# Side-chain replacements in a nanobody against a DUF6894 protein

The target was a DUF6894 domain-containing protein from Methylobacterium.

Target sequence: MPRFFIDTDDSAHVIIDEDGAEYRDLASAEDMAMRTLPEMAQSRHPARNWREISATVRDEAGVIRFRASLALTVERVRLDRNAPEKAAA

Starting nanobody, numbered sequentially rather than by an antibody scheme: QVQLVESGGGLVQAGGSLRLSCAASGALSSLVIVTWFRQAPGKEREFVAAVDWDESFITYLPSVKGRFTISRDNAKNTVYLQMSSLKPEDTAVYYCGGAKYVLSFRRNSPDYWGQGTQVTVSS

Computed backbone of the complex, before any changes:
Amino acid sequence: MPRFFIDTDDSAHVIIDEDGAEYRDLASAEDMAMRTLPEMAQSRHPARNWREISATVRDEAGVIRFRASLALTVERVRLDRNAPEKAAA
Amino acid sequence: QVQLVESGGGLVQAGGSLRLSCAASGALSSLVIVTWFRQAPGKEREFVAAVDWDESFITYLPSVKGRFTISRDNAKNTVYLQMSSLKPEDTAVYYCGGAKYVLSFRRNSPDYWGQGTQVTVSS
């Protein structure tokens, strides 16, 4: 079974996969990388309005064979904005 | 909710073989990776082997590679650890762990644990 390395970047931390693992094929390594994206999106971060997370598959030669990413956008809605605005003089 | 039950442990002479079973109840399909760990008396629990649901991903502790084989049987909802060429240093309680998340596996912190099965290898 070929060996691949899956690196992850959750916009706060980059984790390099130094050991790798054996997979049936490249598609299997891609599938594993894809599974990490929603898990990283669930992790807590300091109050951020935007973040990008990614997973990258490298082969034994160090060549990038696959990369997937998610972008998360946050909008904070203020409920106390129903009060009338002060008129400008 | 998943319950994991190990079986197949016992006493065996050095050079012998044992096959451990990790039977899942409930939704084993919710577990991305199943891992075998072991813990010898007075030592920390250590990783032994892991497999994903369809055996597209398999990894081993270097000291057991070539001697142990992890596998699964979909019809029986069970993950196996075939141990051969056993040594006294393989003596431990063997635990099956199930991870719902890949990141739980990468941290050696599975979400579900079995109760363990004792393997004793005599010289």

All structures and changes in binding were computed, not measured.

1. The first variant combined I33L in CDR1 with L103V in CDR3. Binder Ile33 had rested on target Met32, while Leu103 lay against target Glu39 and Met40, its backbone hydrogen-bonded to Glu39. The variant was a poorer predicted binder than the starting design, which remained the running best. It could not be placed reliably on the target, so no contacts were available to explain the result.

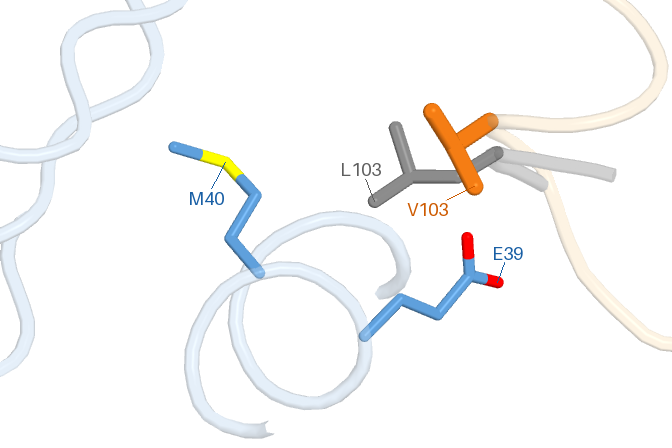
L103V beside target Glu39 and Met40, with the old side chain gray, the new one orange and target residues blue. Each close-up shows one of several predicted models, with close polar atoms joined by dashes; the text follows the consensus of the predictions, so the two can differ.

2. V102I and R106L were made together in CDR3. Binder Val102 had touched the target's helical residues Met32, Arg35 and Thr36, and Arg106 had hydrogen-bonded to the backbone of target Ile6. The predicted gain was large, and this became the running best. Ile102 kept valine's contacts, including a backbone bond to target Glu39, and added packing against that residue, while Leu106 settled against Ile6. Binder Leu103 also reached target Thr8 and Thr36, and binder Thr59 bonded to the backbone of target Glu22, although other CDR2 contacts were lost. Fuller nonpolar packing probably helped, but neither replacement could be credited alone.

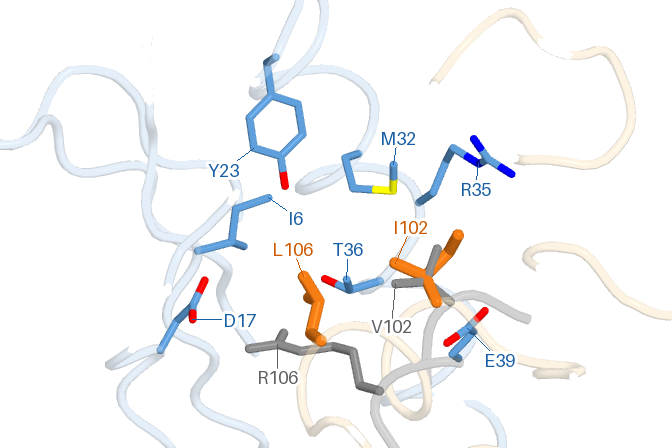
V102I and R106L among target Ile6, Met32, Arg35, Thr36 and Glu39.

3. The next variant carried W53T and Y101L. Binder Trp53, in CDR2, had made no lasting target contact, whereas Tyr101, in CDR3, leaned on target Glu39. This was a better predicted binder, and both replacements were carried forward. Leu101 still met Glu39, Thr53 found no steady partner, and binder Ile33 lost touch with target Met32. The contacts therefore did not explain the gain.

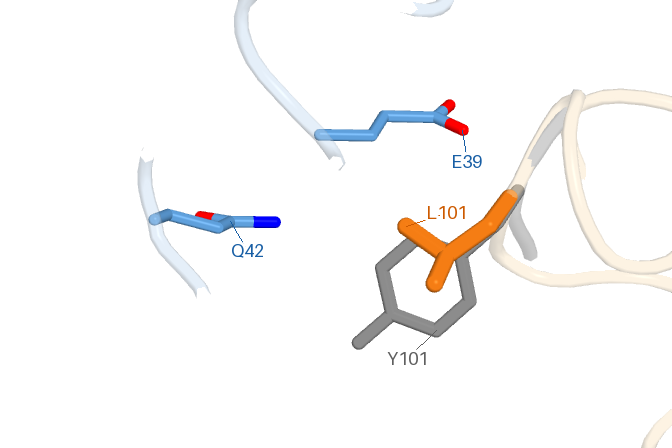
Y101L near target Glu39 and Gln42.

4. T59H in CDR2 was paired with the reversion L101Y. Binder Thr59 had touched Ala21 and bonded to the Glu22 backbone in a target loop, and Leu101 had contacted target Glu39. The pair was computed to be strongly unfavorable and was dropped. His59 kept the hydrogen bond but lay against Glu22 instead of Ala21, Tyr101 stayed on Glu39, and binder Leu103 left target Thr8. Either of the bulkier rings may have disturbed the fit.

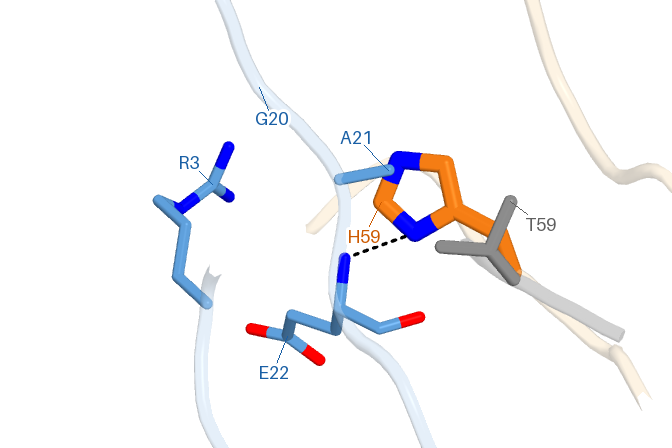
T59H beside target Arg3, Gly20, Ala21 and Glu22.

5. S56Q in CDR2 accompanied the reversion L106R. Binder Ser56 had only grazed target Arg24, while Leu106 sat against Ile6 on a target strand. A large predicted loss left the running best unchanged. Gln56 gained packing and a backbone bond with Arg24, plus a hydrogen bond to target Ser28, and Arg106 bonded to the Ile6 backbone. However, binder Ile102, Leu103 and Arg107 lost contact with target Thr36, Thr8 and Ile15, respectively. The added hydrogen bonds apparently could not make up for looser CDR3 packing.

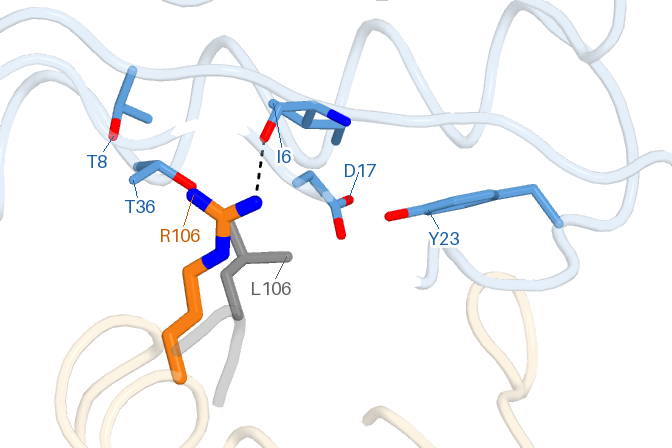
L106R with target Ile6, Thr8, Asp17, Tyr23 and Thr36.

6. F57Y and L103R came next. Binder Phe57, in CDR2, had lain against target Tyr23 and Met32, and Leu103 had spanned target Thr8, Thr36, Glu39 and Met40. The variant was a poorer predicted binder and was not kept. Tyr57 added a hydrogen bond to the target Glu22 backbone. Arg103 formed a salt bridge with target Asp10 and a hydrogen bond to Thr8, but gave up both the packing and the backbone bond with Glu39. That loss, or the cost of shielding polar groups from water, may have outweighed the new bonds.

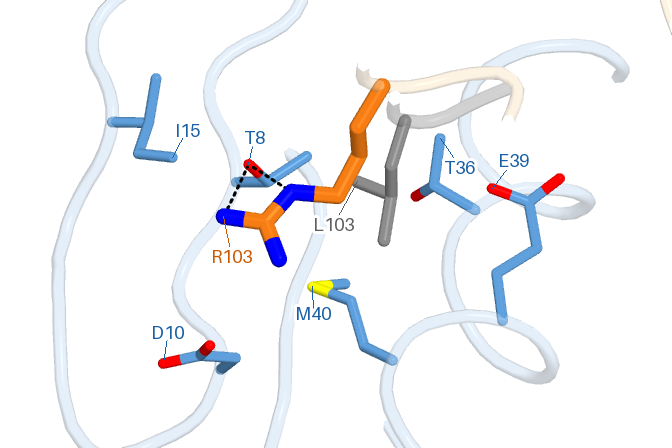
L103R among target Thr8, Asp10, Ile15, Thr36, Glu39 and Met40.

7. F57I was combined with I102W. Binder Phe57 had touched target Tyr23 and Met32, and Ile102 had covered target Met32, Arg35, Thr36 and Glu39. The predicted loss was large, so the running best stood. Ile57 kept both partners, but Trp102 no longer met Thr36. Binder Asp52 also lost its salt bridge to Arg35, and binder Leu103 its contact with target Thr8. The indole was plausibly too large to sit as closely on the helix as isoleucine had.

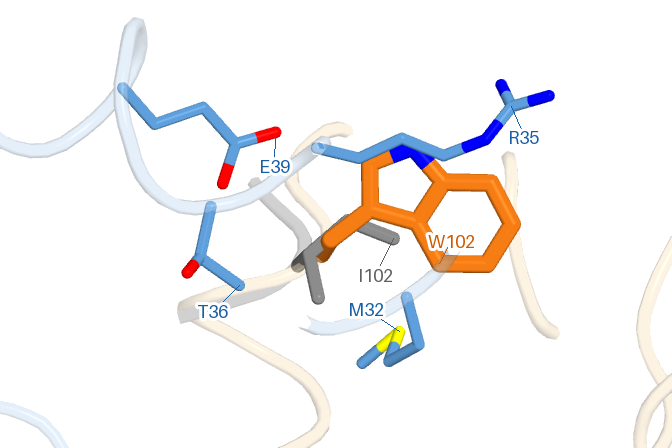
I102W against target Met32, Arg35, Thr36 and Glu39.

8. This variant introduced I58V and L103F. Binder Ile58, in CDR2, had lightly brushed target Met1 and Glu22, while Leu103 bridged target Thr8 and the helical Thr36, Glu39 and Met40. The combination was computed to be unfavorable and was set aside. Val58 remained marginal. Phe103 touched target Thr8, Ile15 and Met40 and made backbone bonds to Thr36 and Glu39, but no longer packed against those two. The ring perhaps matched the helix surface less well than leucine.

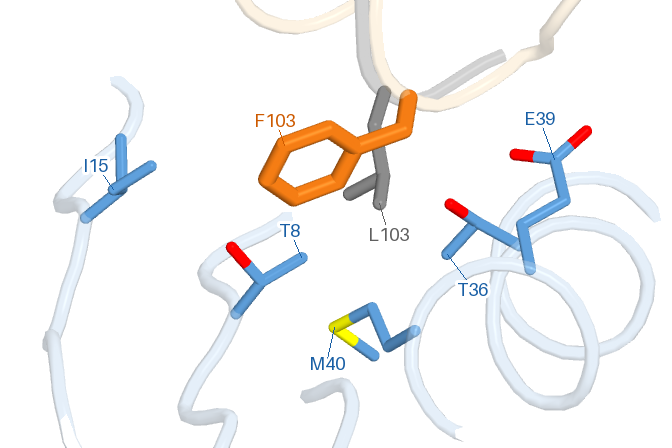
L103F with target Thr8, Ile15, Thr36, Glu39 and Met40.

9. L101K and L106R placed two positive charges in CDR3, where the leucines had contacted target Glu39 and Ile6, respectively. The result was a predicted loss, and neither was retained. Lys101 lay against Glu39 without forming a salt bridge, and Arg106 bonded to the Ile6 backbone. CDR2 gained backbone bonds to target Arg24 but lost the bond from Thr59 to target Glu22. As in variant 5, binder Ile102 and Leu103 left target Thr36 and Thr8, suggesting that the shared arginine loosened the neighboring packing.

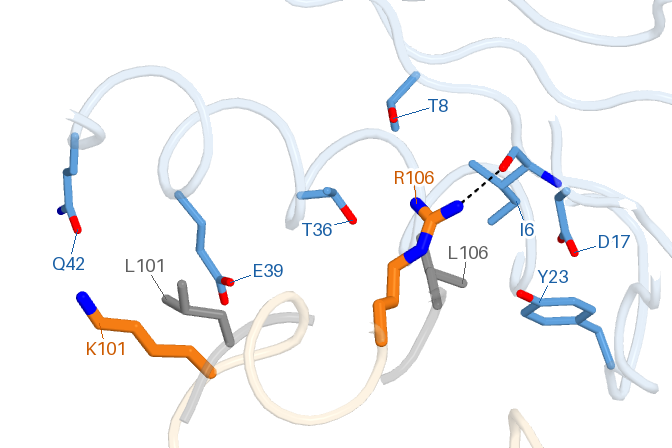
L106R and L101K near target Ile6, Thr8, Asp17, Thr36 and Glu39.

10. S30D in CDR1 and S109N in CDR3 replaced two binder serines that had no persistent target contact. Predicted binding was essentially unchanged, and the running best was kept. Neither Asp30 nor Asn109 engaged the target, consistent with both positions lying outside the interface.

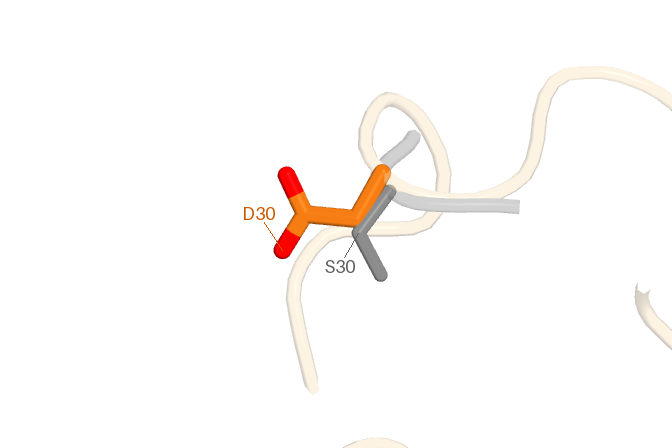
S30D, with no target residue close enough to be drawn.

11. F57Y returned, now with L106I. Binder Phe57 had rested on target Tyr23 and Met32, and Leu106 on target Ile6. This was a poorer predicted binder and was discarded. All those contacts persisted, and Tyr57 again bonded to the target Glu22 backbone, so the contacts offered no clear explanation. A cost of burying the hydroxyl, or the altered branching at position 106, remained possible.

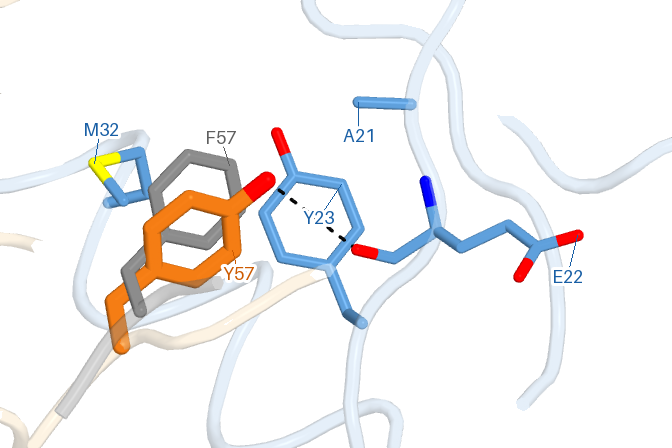
F57Y beside target Ala21, Glu22, Tyr23 and Met32.

12. I58V and T59E altered adjacent CDR2 residues. Binder Ile58 had skimmed target Met1 and Glu22, and Thr59 had touched target Ala21 while bonding to the Glu22 backbone. The pair was computed to be highly unfavorable and was not adopted. Val58 grazed only Glu22. Glu59 kept Ala21 and gained a salt bridge to target Arg3, but lost the hydrogen bond. Together with variant 4, this suggested that a small threonine, offering both packing and a hydrogen bond, suited this target loop.

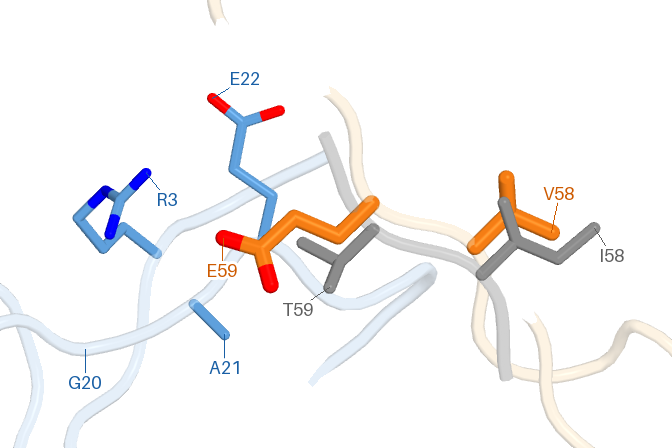
T59E and I58V near target Arg3, Gly20, Ala21 and Glu22.

13. I102L was tried with L106Y. Binder Ile102 had lain across target Met32, Arg35, Thr36 and Glu39, and Leu106 against target Ile6. A large predicted loss followed, leaving the running best in place. Leu102 lost Thr36, whereas Tyr106 kept Ile6, touched Thr36, and hydrogen-bonded to both Thr36 and the Met32 backbone. Binder Leu103 stopped packing against Glu39. Tyrosine may have crowded its CDR3 neighbors, or leucine may have lacked the β-branched shape that let valine and isoleucine meet Thr36.

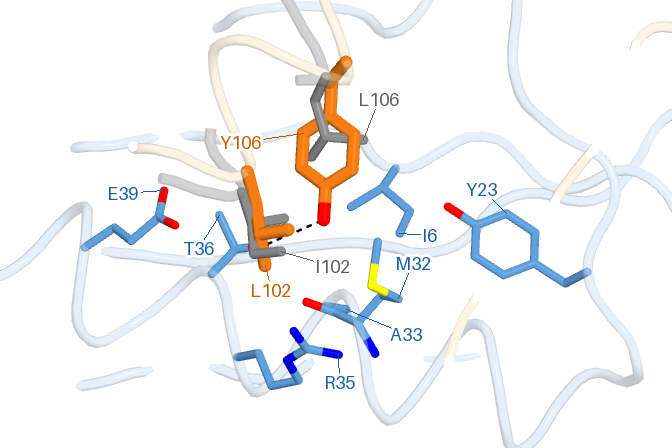
I102L and L106Y among target Ile6, Met32, Arg35, Thr36 and Glu39.

14. I102W was next paired with R107V. Binder Ile102 had contacted target Met32, Arg35, Thr36 and Glu39, and Arg107 had leaned on target Ile15. The variant was a much poorer predicted binder and was not kept. Val107 still met Ile15, while Trp102 retained its backbone bond to Glu39 but packed only against Met32 and Arg35. The resemblance to variant 7 pointed to excess bulk at position 102, although tryptophan was never tested alone.

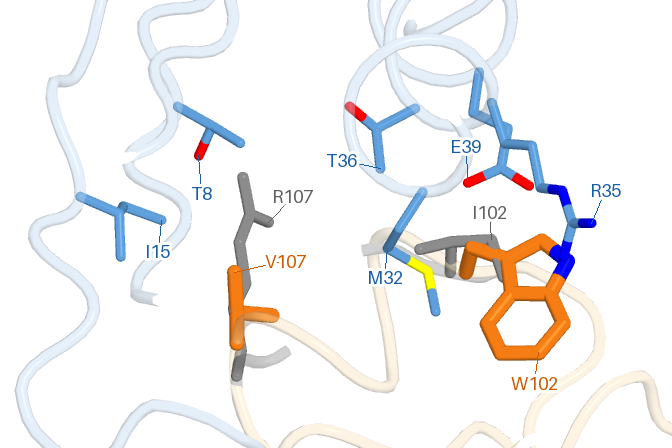
I102W and R107V with target Ile15, Met32, Arg35, Thr36 and Glu39.

15. I58L was combined with L103P. Binder Ile58 had made glancing contact with target Met1 and Glu22, while Leu103 touched target Thr8, Thr36, Glu39 and Met40 and bonded through its backbone to Glu39. The predicted loss was large, and the running best stood. No dependable arrangement of the complex emerged. Proline lacks an amide hydrogen and restricts the backbone, so it could have broken the Glu39 bond or distorted CDR3, though this was an inference from chemistry alone.

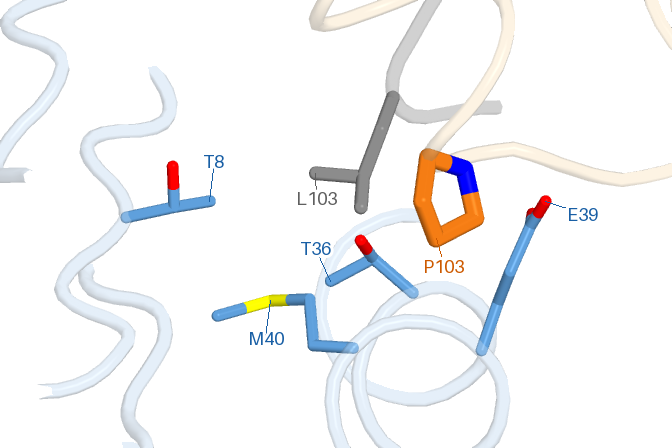
L103P near target Thr8, Thr36, Glu39 and Met40.

16. F57M was made with L101I. Binder Phe57 had contacted target Tyr23 and Met32, and Leu101 target Glu39. The pair was computed to be favorable and became the running best. Met57 lay against target Ala21 and Tyr23, and Ile101 stayed on Glu39. Binder Ile33 and Asp52 now touched Met32, and binder Ser56 regained its backbone bond with target Arg24, although Asp52 lost its salt bridge to target Arg35. Flexible methionine may have let CDR2 settle more closely, but its effect could not be separated from that of Ile101.

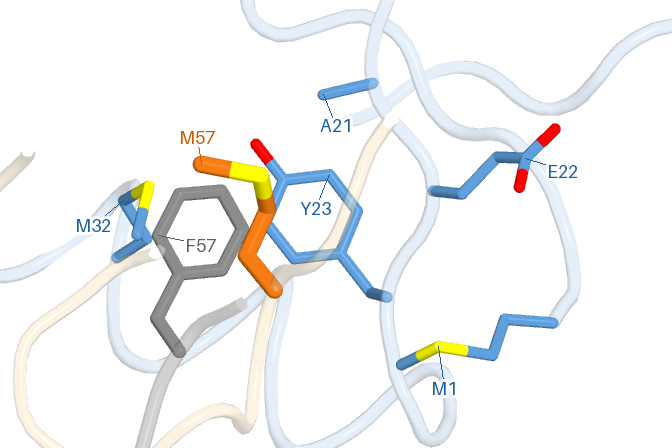
F57M beside target Met1, Ala21, Glu22, Tyr23 and Met32.

Variant 16 was the best design overall, carrying W53T, F57M, Y101I, V102I and R106L relative to the start. It was a far better predicted binder than the starting nanobody, and its interface was modelled with confidence.

Final sequence: QVQLVESGGGLVQAGGSLRLSCAASGALSSLVIVTWFRQAPGKEREFVAAVDTDESMITYLPSVKGRFTISRDNAKNTVYLQMSSLKPEDTAVYYCGGAKIILSFLRNSPDYWGQGTQVTVSS

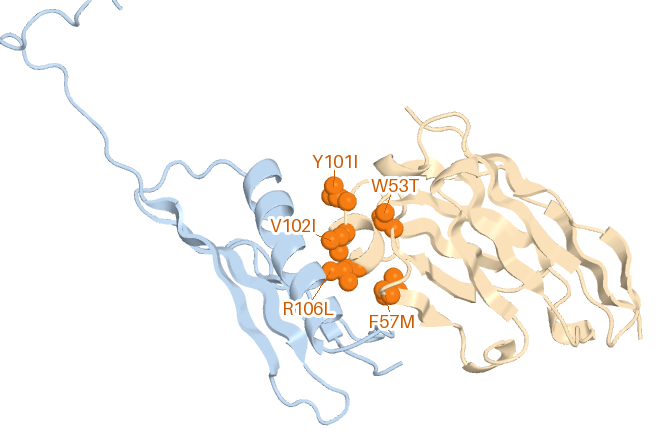
The final complex, with the target pale blue, the binder pale orange and side chains that differ from the start as orange spheres.

Against this target, the predictions favored medium-sized aliphatic side chains in CDR3. Binder Ile102 covered target Met32, Arg35, Thr36 and Glu39, and Leu103 continued along the helix to Met40, with both backbones bonded to Glu39. Binder Ile101 flanked the same glutamate, and Leu106 met target Ile6. In CDR2, they favored a flexible nonpolar Met57 and a small, hydrogen-bonding Thr59 against the target loop from Ala21 to Arg24. Backbone bonds from binder Ser56 and Ile58 also held that loop, supported by a salt bridge from framework Lys65 to target Glu22, while binder Ile33 and Asp52 rested on target Met32.

The predictions disfavored variants with tryptophan or leucine at binder position 102, with valine, arginine, phenylalanine or proline at 103, and with arginine, tyrosine or isoleucine at 106. The same held for tyrosine or lysine at 101, tyrosine or isoleucine at 57, valine or leucine at 58, and histidine or glutamate at 59. Because replacements always came in pairs, these individual preferences remained inferences. The most consistent pattern was that extra hydrogen bonds or salt bridges brought no predicted gain when CDR3 lost packing against the target helix.